Client: The target is a Sel1 repeat family protein from Pseudomonas: MKFRTNSSSVTPSGSPAEAPKKRFSLRVAIWLLDNPRLGTNPSIKHVAGHLLKQPARQGVVLAQSRLGQLMCRDCGSKRDQRIGQALLRNAARAGDESAQQELNKIED

The starting nanobody, numbered sequentially along the chain, is: QVQLVETGGGLVQPGGSLRLSCTASGFTFSNYLMTWYRQAPGKQRELVAVIDHDGSDTNYTDSVRGRFTISRDNTKNMVYLQMNSLKPEDTAVYYCNVLDGNSWGQGTQVTVSS

The predicted pose of the binder on its target:
Amino acid sequence: MKFRTNSSSVTPSGSPAEAPKKRFSLRVAIWLLDNPRLGTNPSIKHVAGHLLKQPARQGVVLAQSRLGQLMCRDCGSKRDQRIGQALLRNAARAGDESAQQELNKIED
Amino acid sequence: QVQLVETGGGLVQPGGSLRLSCTASGFTFSNYLMTWYRQAPGKQRELVAVIDHDGSDTNYTDSVRGRFTISRDNTKNMVYLQMNSLKPEDTAVYYCNVLDGNSWGQGTQVTVSS
Repeated sequence: MKFRTNSSSVTPSGSPAEAPKKRFSLRVAIWLLDNPRLGTNPSIKHVAGHLLKQPARQGVVLAQSRLGQLMCRDCGSKRDQRIGQALLRNAARAGDESAQQELNKIED
Repeated sequence: QVQLVETGGGLVQPGGSLRLSCTASGFTFSNYLMTWYRQAPGKQRELVAVIDHDGSDTNYTDSVRGRFTISRDNTKNMVYLQMNSLKPEDTAVYYCNVLDGNSWGQGTQVTVSS
């Protein structure tokens, strides 16, 4: 297990003195998306995306990366694609390789 | 007409066990991932456990992993939560629901107190 020894923390929206907020909804979303049986199901992707919204607003990099990927790949609206790309840029700036790879596909 | 009825709560000493049951109706139960949530006084409702459609995959919040077991019976439209090694911090009203659902039952009170 690796501890965070030096982190550029995103600003949390909650109390700074509390332990990190429960992230089970984030883990459930990732668990759903990474499950080979569940992660290809559109209804499951929709639920996972909904679960990712609050952590992404709170600045959790993994949530921004995964929600950004979903919004760019699976939503047809221009608004959703623009929001998804912004989320991917935030996550890539924080070092998320998957977000950077997804942005590379969009750049031509 | 979604109905969710939770039962099995009660007062128990630390280290004790309880088994919660949830009867679901008004929807096609086997099409949904099912969950247990809990809400302590003055706190937000939190997701505790999730089980997939056929019960083969489960996931748990860290504070209950190894102590709680979610299961389901699709022939009876029921979901269960076996709670072992209960702690005072498990005290809450427990609710079942579909994952990310917005229809709630009355819940069942679990109180862990010495």

Consultant: All structures and binding effects here are model predictions, so experiments might show something different.

Client: Would D57V, in the binder's CDR2, strengthen its grip on the target?

Consultant: No, the predicted grip weakens. D57 lies against target W31 and hydrogen-bonds to target N35. Valine's side chain cannot make that bond, which may explain why the variant finds no reliable binding position.

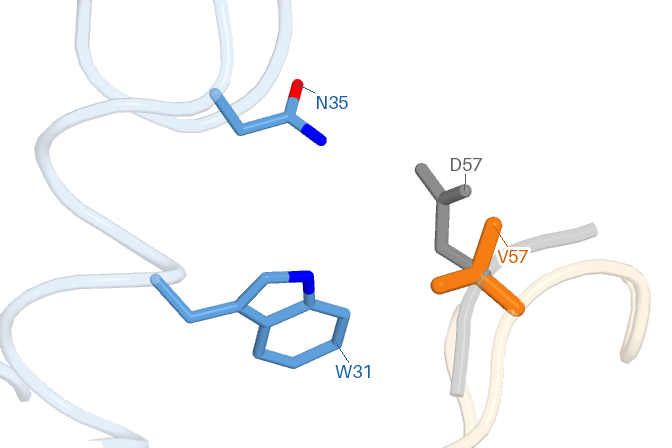
D57V near target W31 and N35, with the old side chain gray, the new one orange and target residues blue. Dashes in these pictures mark polar contacts in a single prediction; the text follows the consensus of the predictions, so the two can differ.

Client: Does the T58L variant, also in CDR2, bind more tightly than the baseline, our best design so far?

Consultant: No, about as tightly in the prediction. Threonine and leucine both only graze target W31, so the added grease seems to have little to cover. Binder S56 gains a hydrogen bond to target R37, without evident benefit.

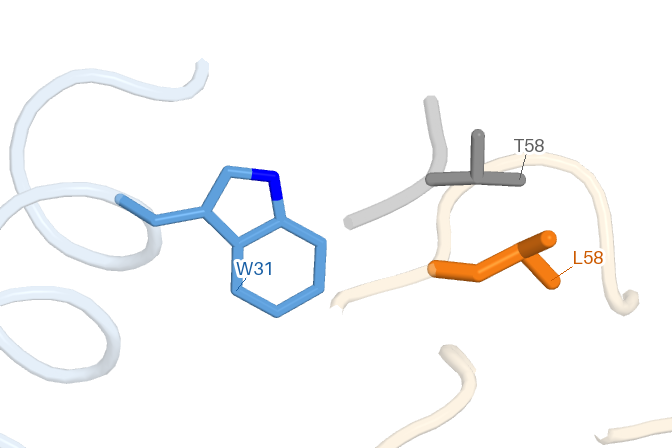
T58L beside target W31.

Client: Is D100N, in CDR3, a favourable mutation?

Consultant: It is predicted to be neutral. Asparagine keeps aspartate's contact with target V47 and H50 but loses the hydrogen bond to H50. That bond and the negative charge both appear dispensable here.

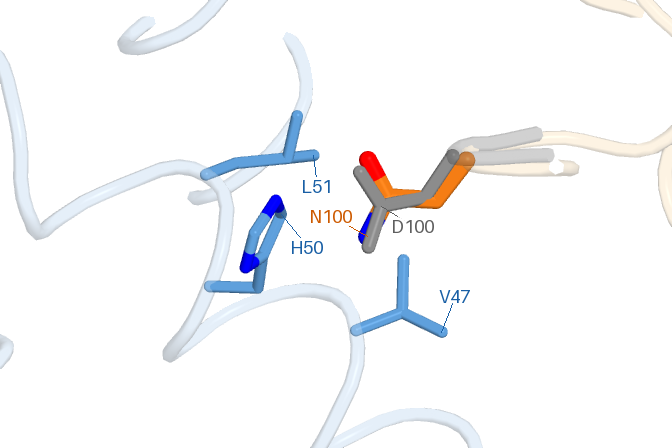
D100N with target V47, H50 and L51.

Client: Would D100T tighten or loosen the grip?

Consultant: Likely neither, as modelled. Threonine also gives up the hydrogen bond and rests on target H50 and L51 instead of V47 and H50. Binder L33 reaches target I44, and binder S56 bonds to target R37, but there is no net gain. The starting design remains the baseline.

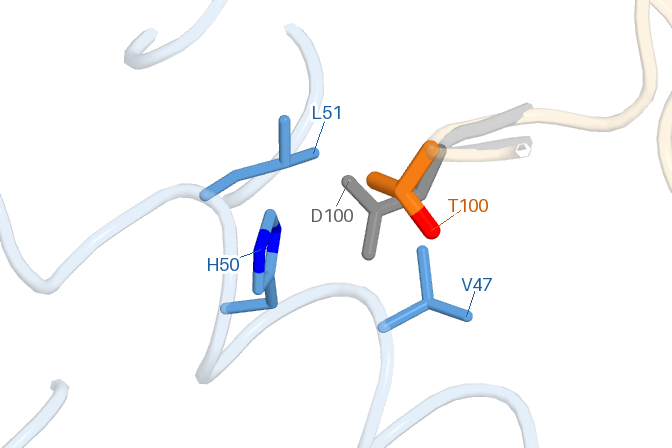
D100T with target V47, H50 and L51.

Client: I only have budget for improvements. Does D57K with N59R and D100I qualify?

Consultant: It doesn't; predicted binding falls sharply, and no dependable complex forms. Originally, D57 bonds to target N35, N59 in CDR2 covers target F24 and W31, and D100 bonds to target H50. New positive charges near target R27 and R37 could be repelled, though this round cannot separate the mutations.

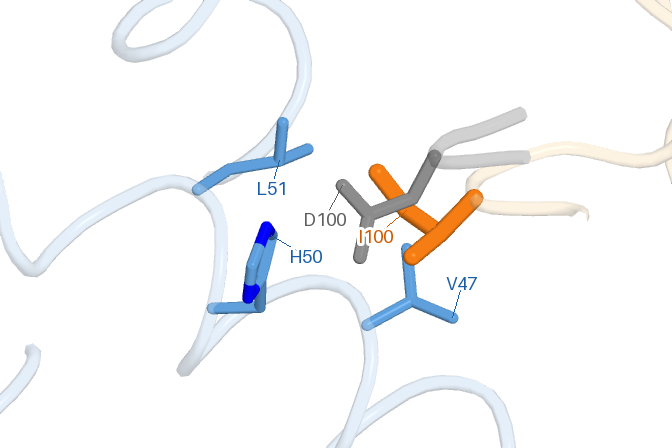
D100I with target V47, H50 and L51.

Client: Gain, loss or no change from L33R, S56P and D100E together?

Consultant: A large predicted loss, with no trustworthy placement of the binder. L33, in CDR1, normally sits on target W31, while S56 in CDR2 skims target R37 and D100 meets target V47 and H50. Arginine puts charge into a greasy contact and proline restricts the loop, so there is more than one suspect.

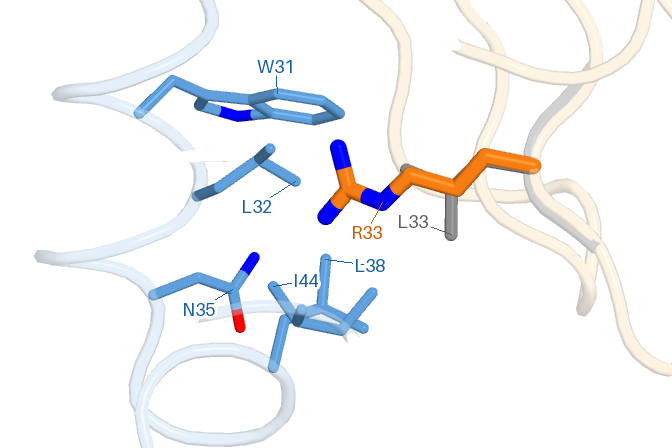
L33R laid onto the earlier design's pose, with target W31, L32, N35, L38 and I44.

Client: Would D57E, N59K and D100E together strengthen the grip?

Consultant: Yes, predicted binding strengthens, and this becomes the baseline. E57 keeps aspartate's contacts with target W31 and N35, adding a hydrogen bond to W31 and a salt bridge to target R37. K59 lies across target F24 and W31 as asparagine did. E100 trades target H50 for L51 while keeping V47, and binder V50 slips off target W31. Glutamate's longer reach at 57 is an attractive explanation, but the credit belongs to the set.

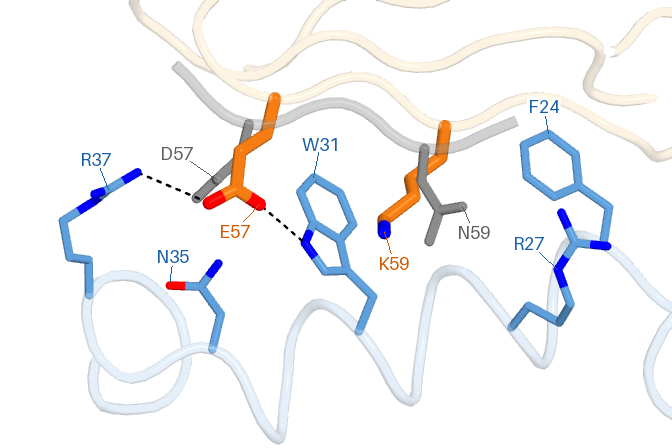
D57E and N59K with target F24, R27, W31, N35 and R37.

Client: Does a variant with L33F, E57R and E100S bind more tightly than that baseline?

Consultant: No, it is predicted to bind far less tightly, and its position is unresolved. In the baseline, L33 touches target I44, E100 touches target V47 and L51, and E57 pairs with target R37. Reversing that charge plausibly turns attraction into repulsion, although the other mutations may contribute.

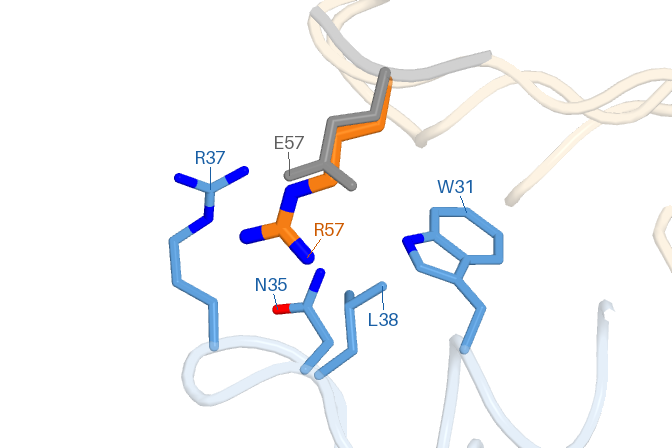
E57R laid onto the earlier design's pose, with target W31, N35, R37 and L38.

Client: Is D54H, in CDR2, favourable?

Consultant: Yes, the prediction is favourable, and H54 joins the baseline. Neither aspartate nor histidine holds a steady contact with the target, so direct contacts don't explain it. Binder L33 does regain target W31, which hints at an indirect effect on how the loops settle.

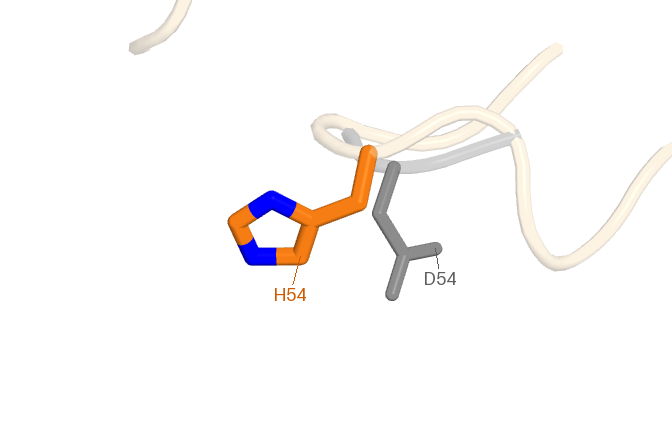
D54H, with no target residue close enough to be drawn.

Client: Would L33V tighten or loosen the grip?

Consultant: Loosen it greatly, by prediction, leaving no convincing binding arrangement. Leucine rests on target W31. Valine is also greasy, but it is shorter and branches next to the backbone, so it may fail to reach the ring.

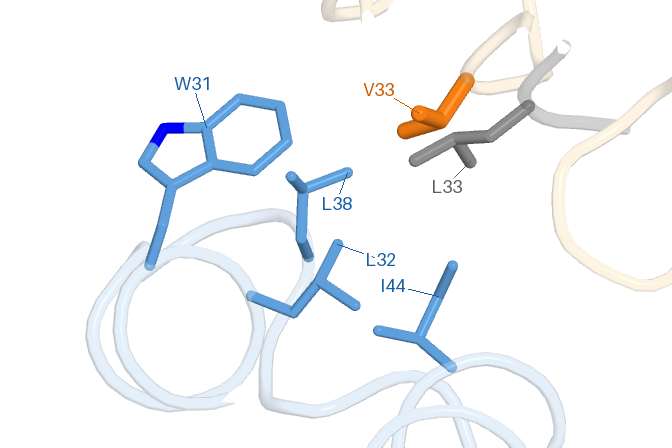
L33V with target W31, L32, L38 and I44.

Client: Does L33H earn a place in my budget?

Consultant: It doesn't; computed binding drops steeply and the binder has no assured position. Histidine replaces leucine's hydrocarbon against target W31 with a flat, polar ring, probably a poor match for a patch bordered by target L32, L38 and I44.

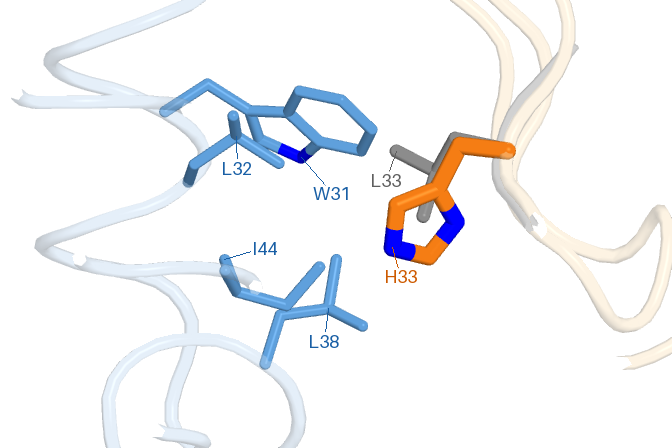
L33H laid onto the earlier design's pose, with target W31, L32, L38 and I44.

Client: Gain, loss or no change from L99P, in CDR3?

Consultant: A large modelled loss. Leucine covers target V47 and L51, whereas proline keeps only V47, and the binder shifts. Binder L33 leaves target W31 for L32 and I44, and binder D52 meets target L38. Hydrogen bonds from binder E57 to target W31 and from binder Y60's backbone to target R27 disappear. Proline's short, rigid ring seems to unsettle the wider interface.

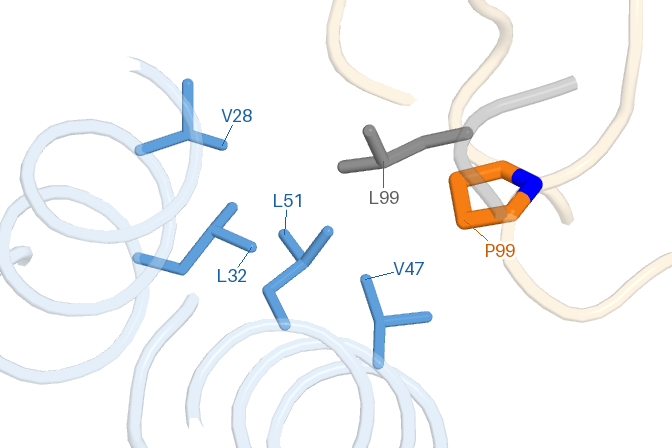
L99P with target V28, L32, V47 and L51.

Client: Would L33Q strengthen the grip?

Consultant: No, the expected grip is far weaker, with no credible docked position. Glutamine is long enough to stand in for leucine against target W31, but its amide favours water or hydrogen-bond partners. Length alone apparently isn't enough.

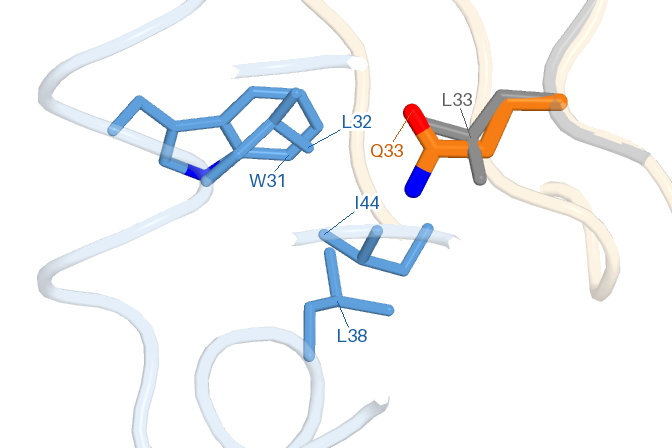
L33Q laid onto the earlier design's pose, with target W31, L32, L38 and I44.

Client: Does combining H53F in CDR2 with E57D and E100R give tighter binding than the baseline?

Consultant: No, much looser in the prediction. F53 presses on target L38 and I44, which histidine only brushed. D57 keeps touching target W31 and bonding to N35, but lacks glutamate's hydrogen bond to W31 and salt bridge to R37. R100 retains target V47 and H50 and bonds to H50, but loses L51. Binder L33 also leaves target W31, and binder K59 comes near the like-charged target R27. The losses appear to outweigh the new packing, with no single mutation shown responsible.

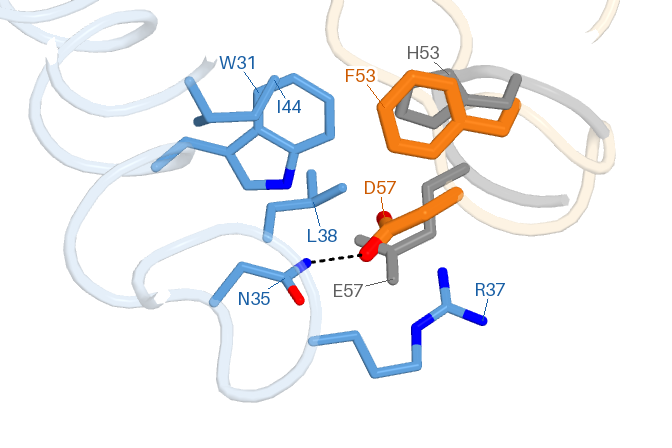
E57D and H53F with target W31, N35, R37, L38 and I44.

Client: Is the combination of E57Y, L99S and E100D favourable?

Consultant: No, it is predicted to be strongly unfavourable, and the complex cannot be placed with confidence. Tyrosine removes the charge that paired with target R37, serine strips the greasy cover from target V47 and L51, and aspartate shortens the side chain meeting target V47, H50 and L51. Any of these could matter.

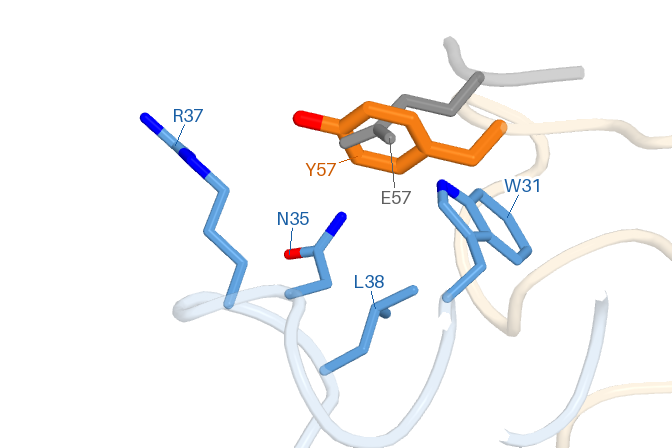
E57Y with target W31, N35, R37 and L38.

Client: Would H53D tighten or loosen the grip?

Consultant: Tighten it, according to the prediction, so D53 enters the baseline. Histidine only skimmed target L38 and I44, while aspartate forms a salt bridge with target R37, which binder E57 relinquishes. Binder H54 now leans on target R37, and binder D52 on target W31. An acid here seems to draw more of CDR2 into the interface.

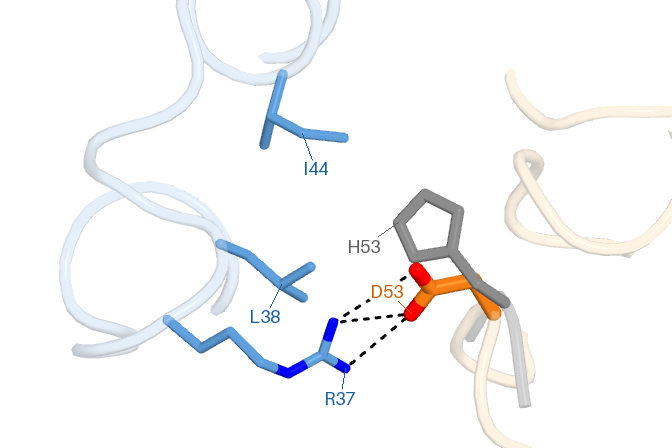
H53D with target R37, L38 and I44.

Client: Is H54W an improvement worth paying for?

Consultant: It isn't; predicted binding goes down a long way. Histidine rests against target R37, but tryptophan finds no lasting contact and the binder moves. The larger ring may not fit the arrangement around that arginine.

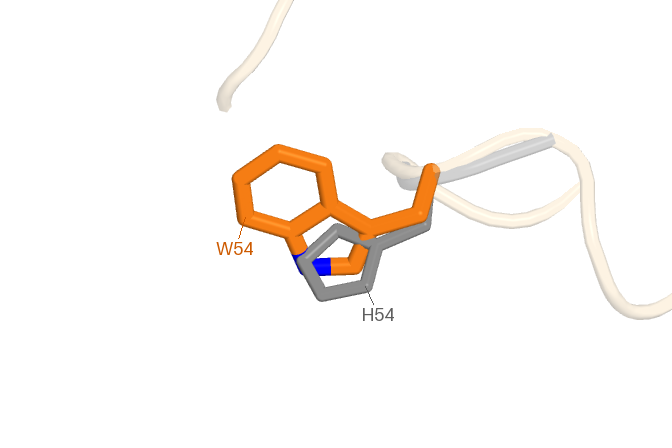
H54W with the old binder laid onto the new pose, and no target residue close enough to be drawn.

Client: Gain, loss or no change from K59V?

Consultant: A large computed loss, with no well-defined binding position. Lysine lies across target F24 and W31, as the original asparagine did. Both extend farther than valine, so reach and shape probably count for more here than greasiness.

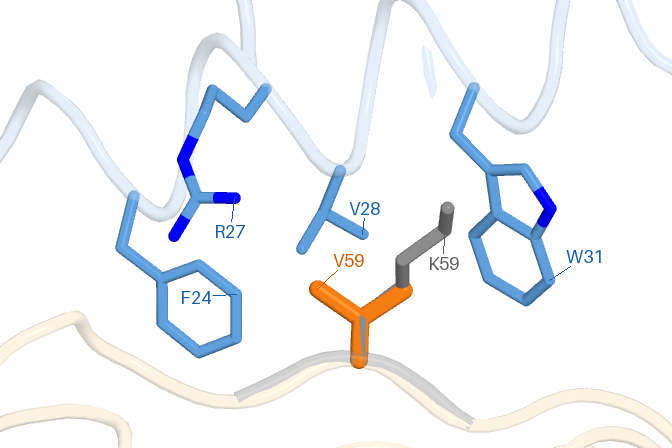
K59V laid onto the earlier design's pose, with target F24, R27, V28 and W31.

Client: Would L33F on its own strengthen the grip?

Consultant: No, the predicted grip weakens greatly. Phenylalanine keeps leucine's contacts with target W31 and L38 and adds L32, but binder H54 loses target R37. The bulkier ring may disturb the neighbouring fit, so touching more of the target need not help.

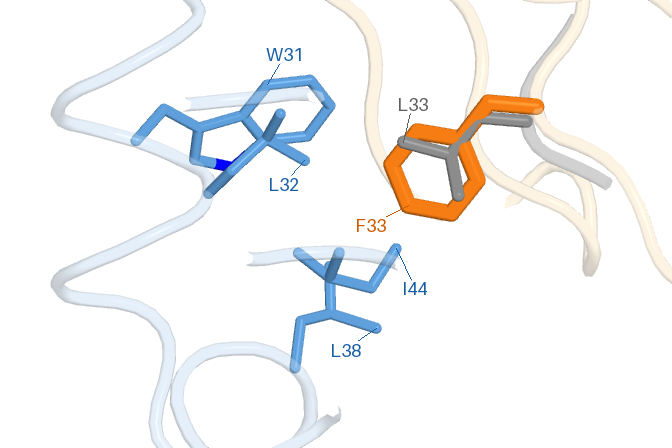
L33F with target W31, L32, L38 and I44.

Client: Which design comes out best overall?

Consultant: The one carrying H53D, D54H, D57E, N59K and D100E. Its predicted binding is far better than the starting design's, and its interface is modelled with confidence: QVQLVETGGGLVQPGGSLRLSCTASGFTFSNYLMTWYRQAPGKQRELVAVIDDHGSETKYTDSVRGRFTISRDNTKNMVYLQMNSLKPEDTAVYYCNVLEGNSWGQGTQVTVSS

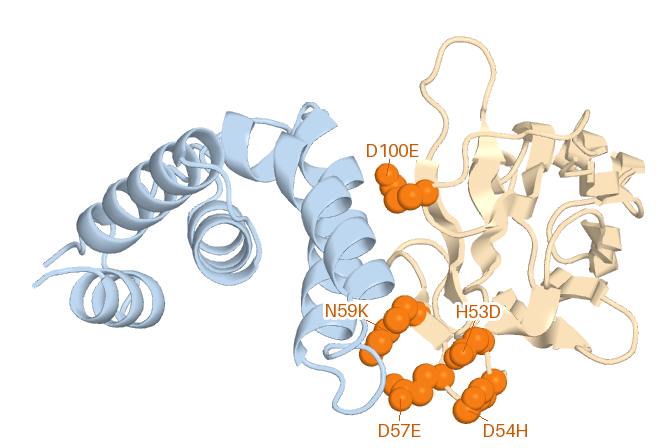
The final complex, with the target pale blue, the binder pale orange and side chains that differ from the start as orange spheres.

Client: What does this target want from a binder?

Consultant: The predictions favor close, well-sized cover for its greasy helical surface, with acids beside its arginines. Target W31 is the centre, contacted by binder L33, V50, D52, E57 and K59. Position 33 favors leucine over the shorter, bulkier and polar replacements tried alone. Position 59 accepts lysine or asparagine against target F24 and W31, but not valine.

Along the target's loop, the favored arrangement has binder E57 hydrogen-bonding to W31 and N35, binder D52 and D53 pairing with R37, and binder H54 resting on that arginine. In the framework, binder L47 and T61 touch target F24, while D62 and the Y60 backbone hold target R27, though those positions are untested. In CDR3, leucine at 99 covers target V47, while position 100 is more forgiving, accepting aspartate, asparagine, threonine or glutamate.

The predictions argue against replacing L33, proline at 99, tryptophan at 54 and removing the acid at 57.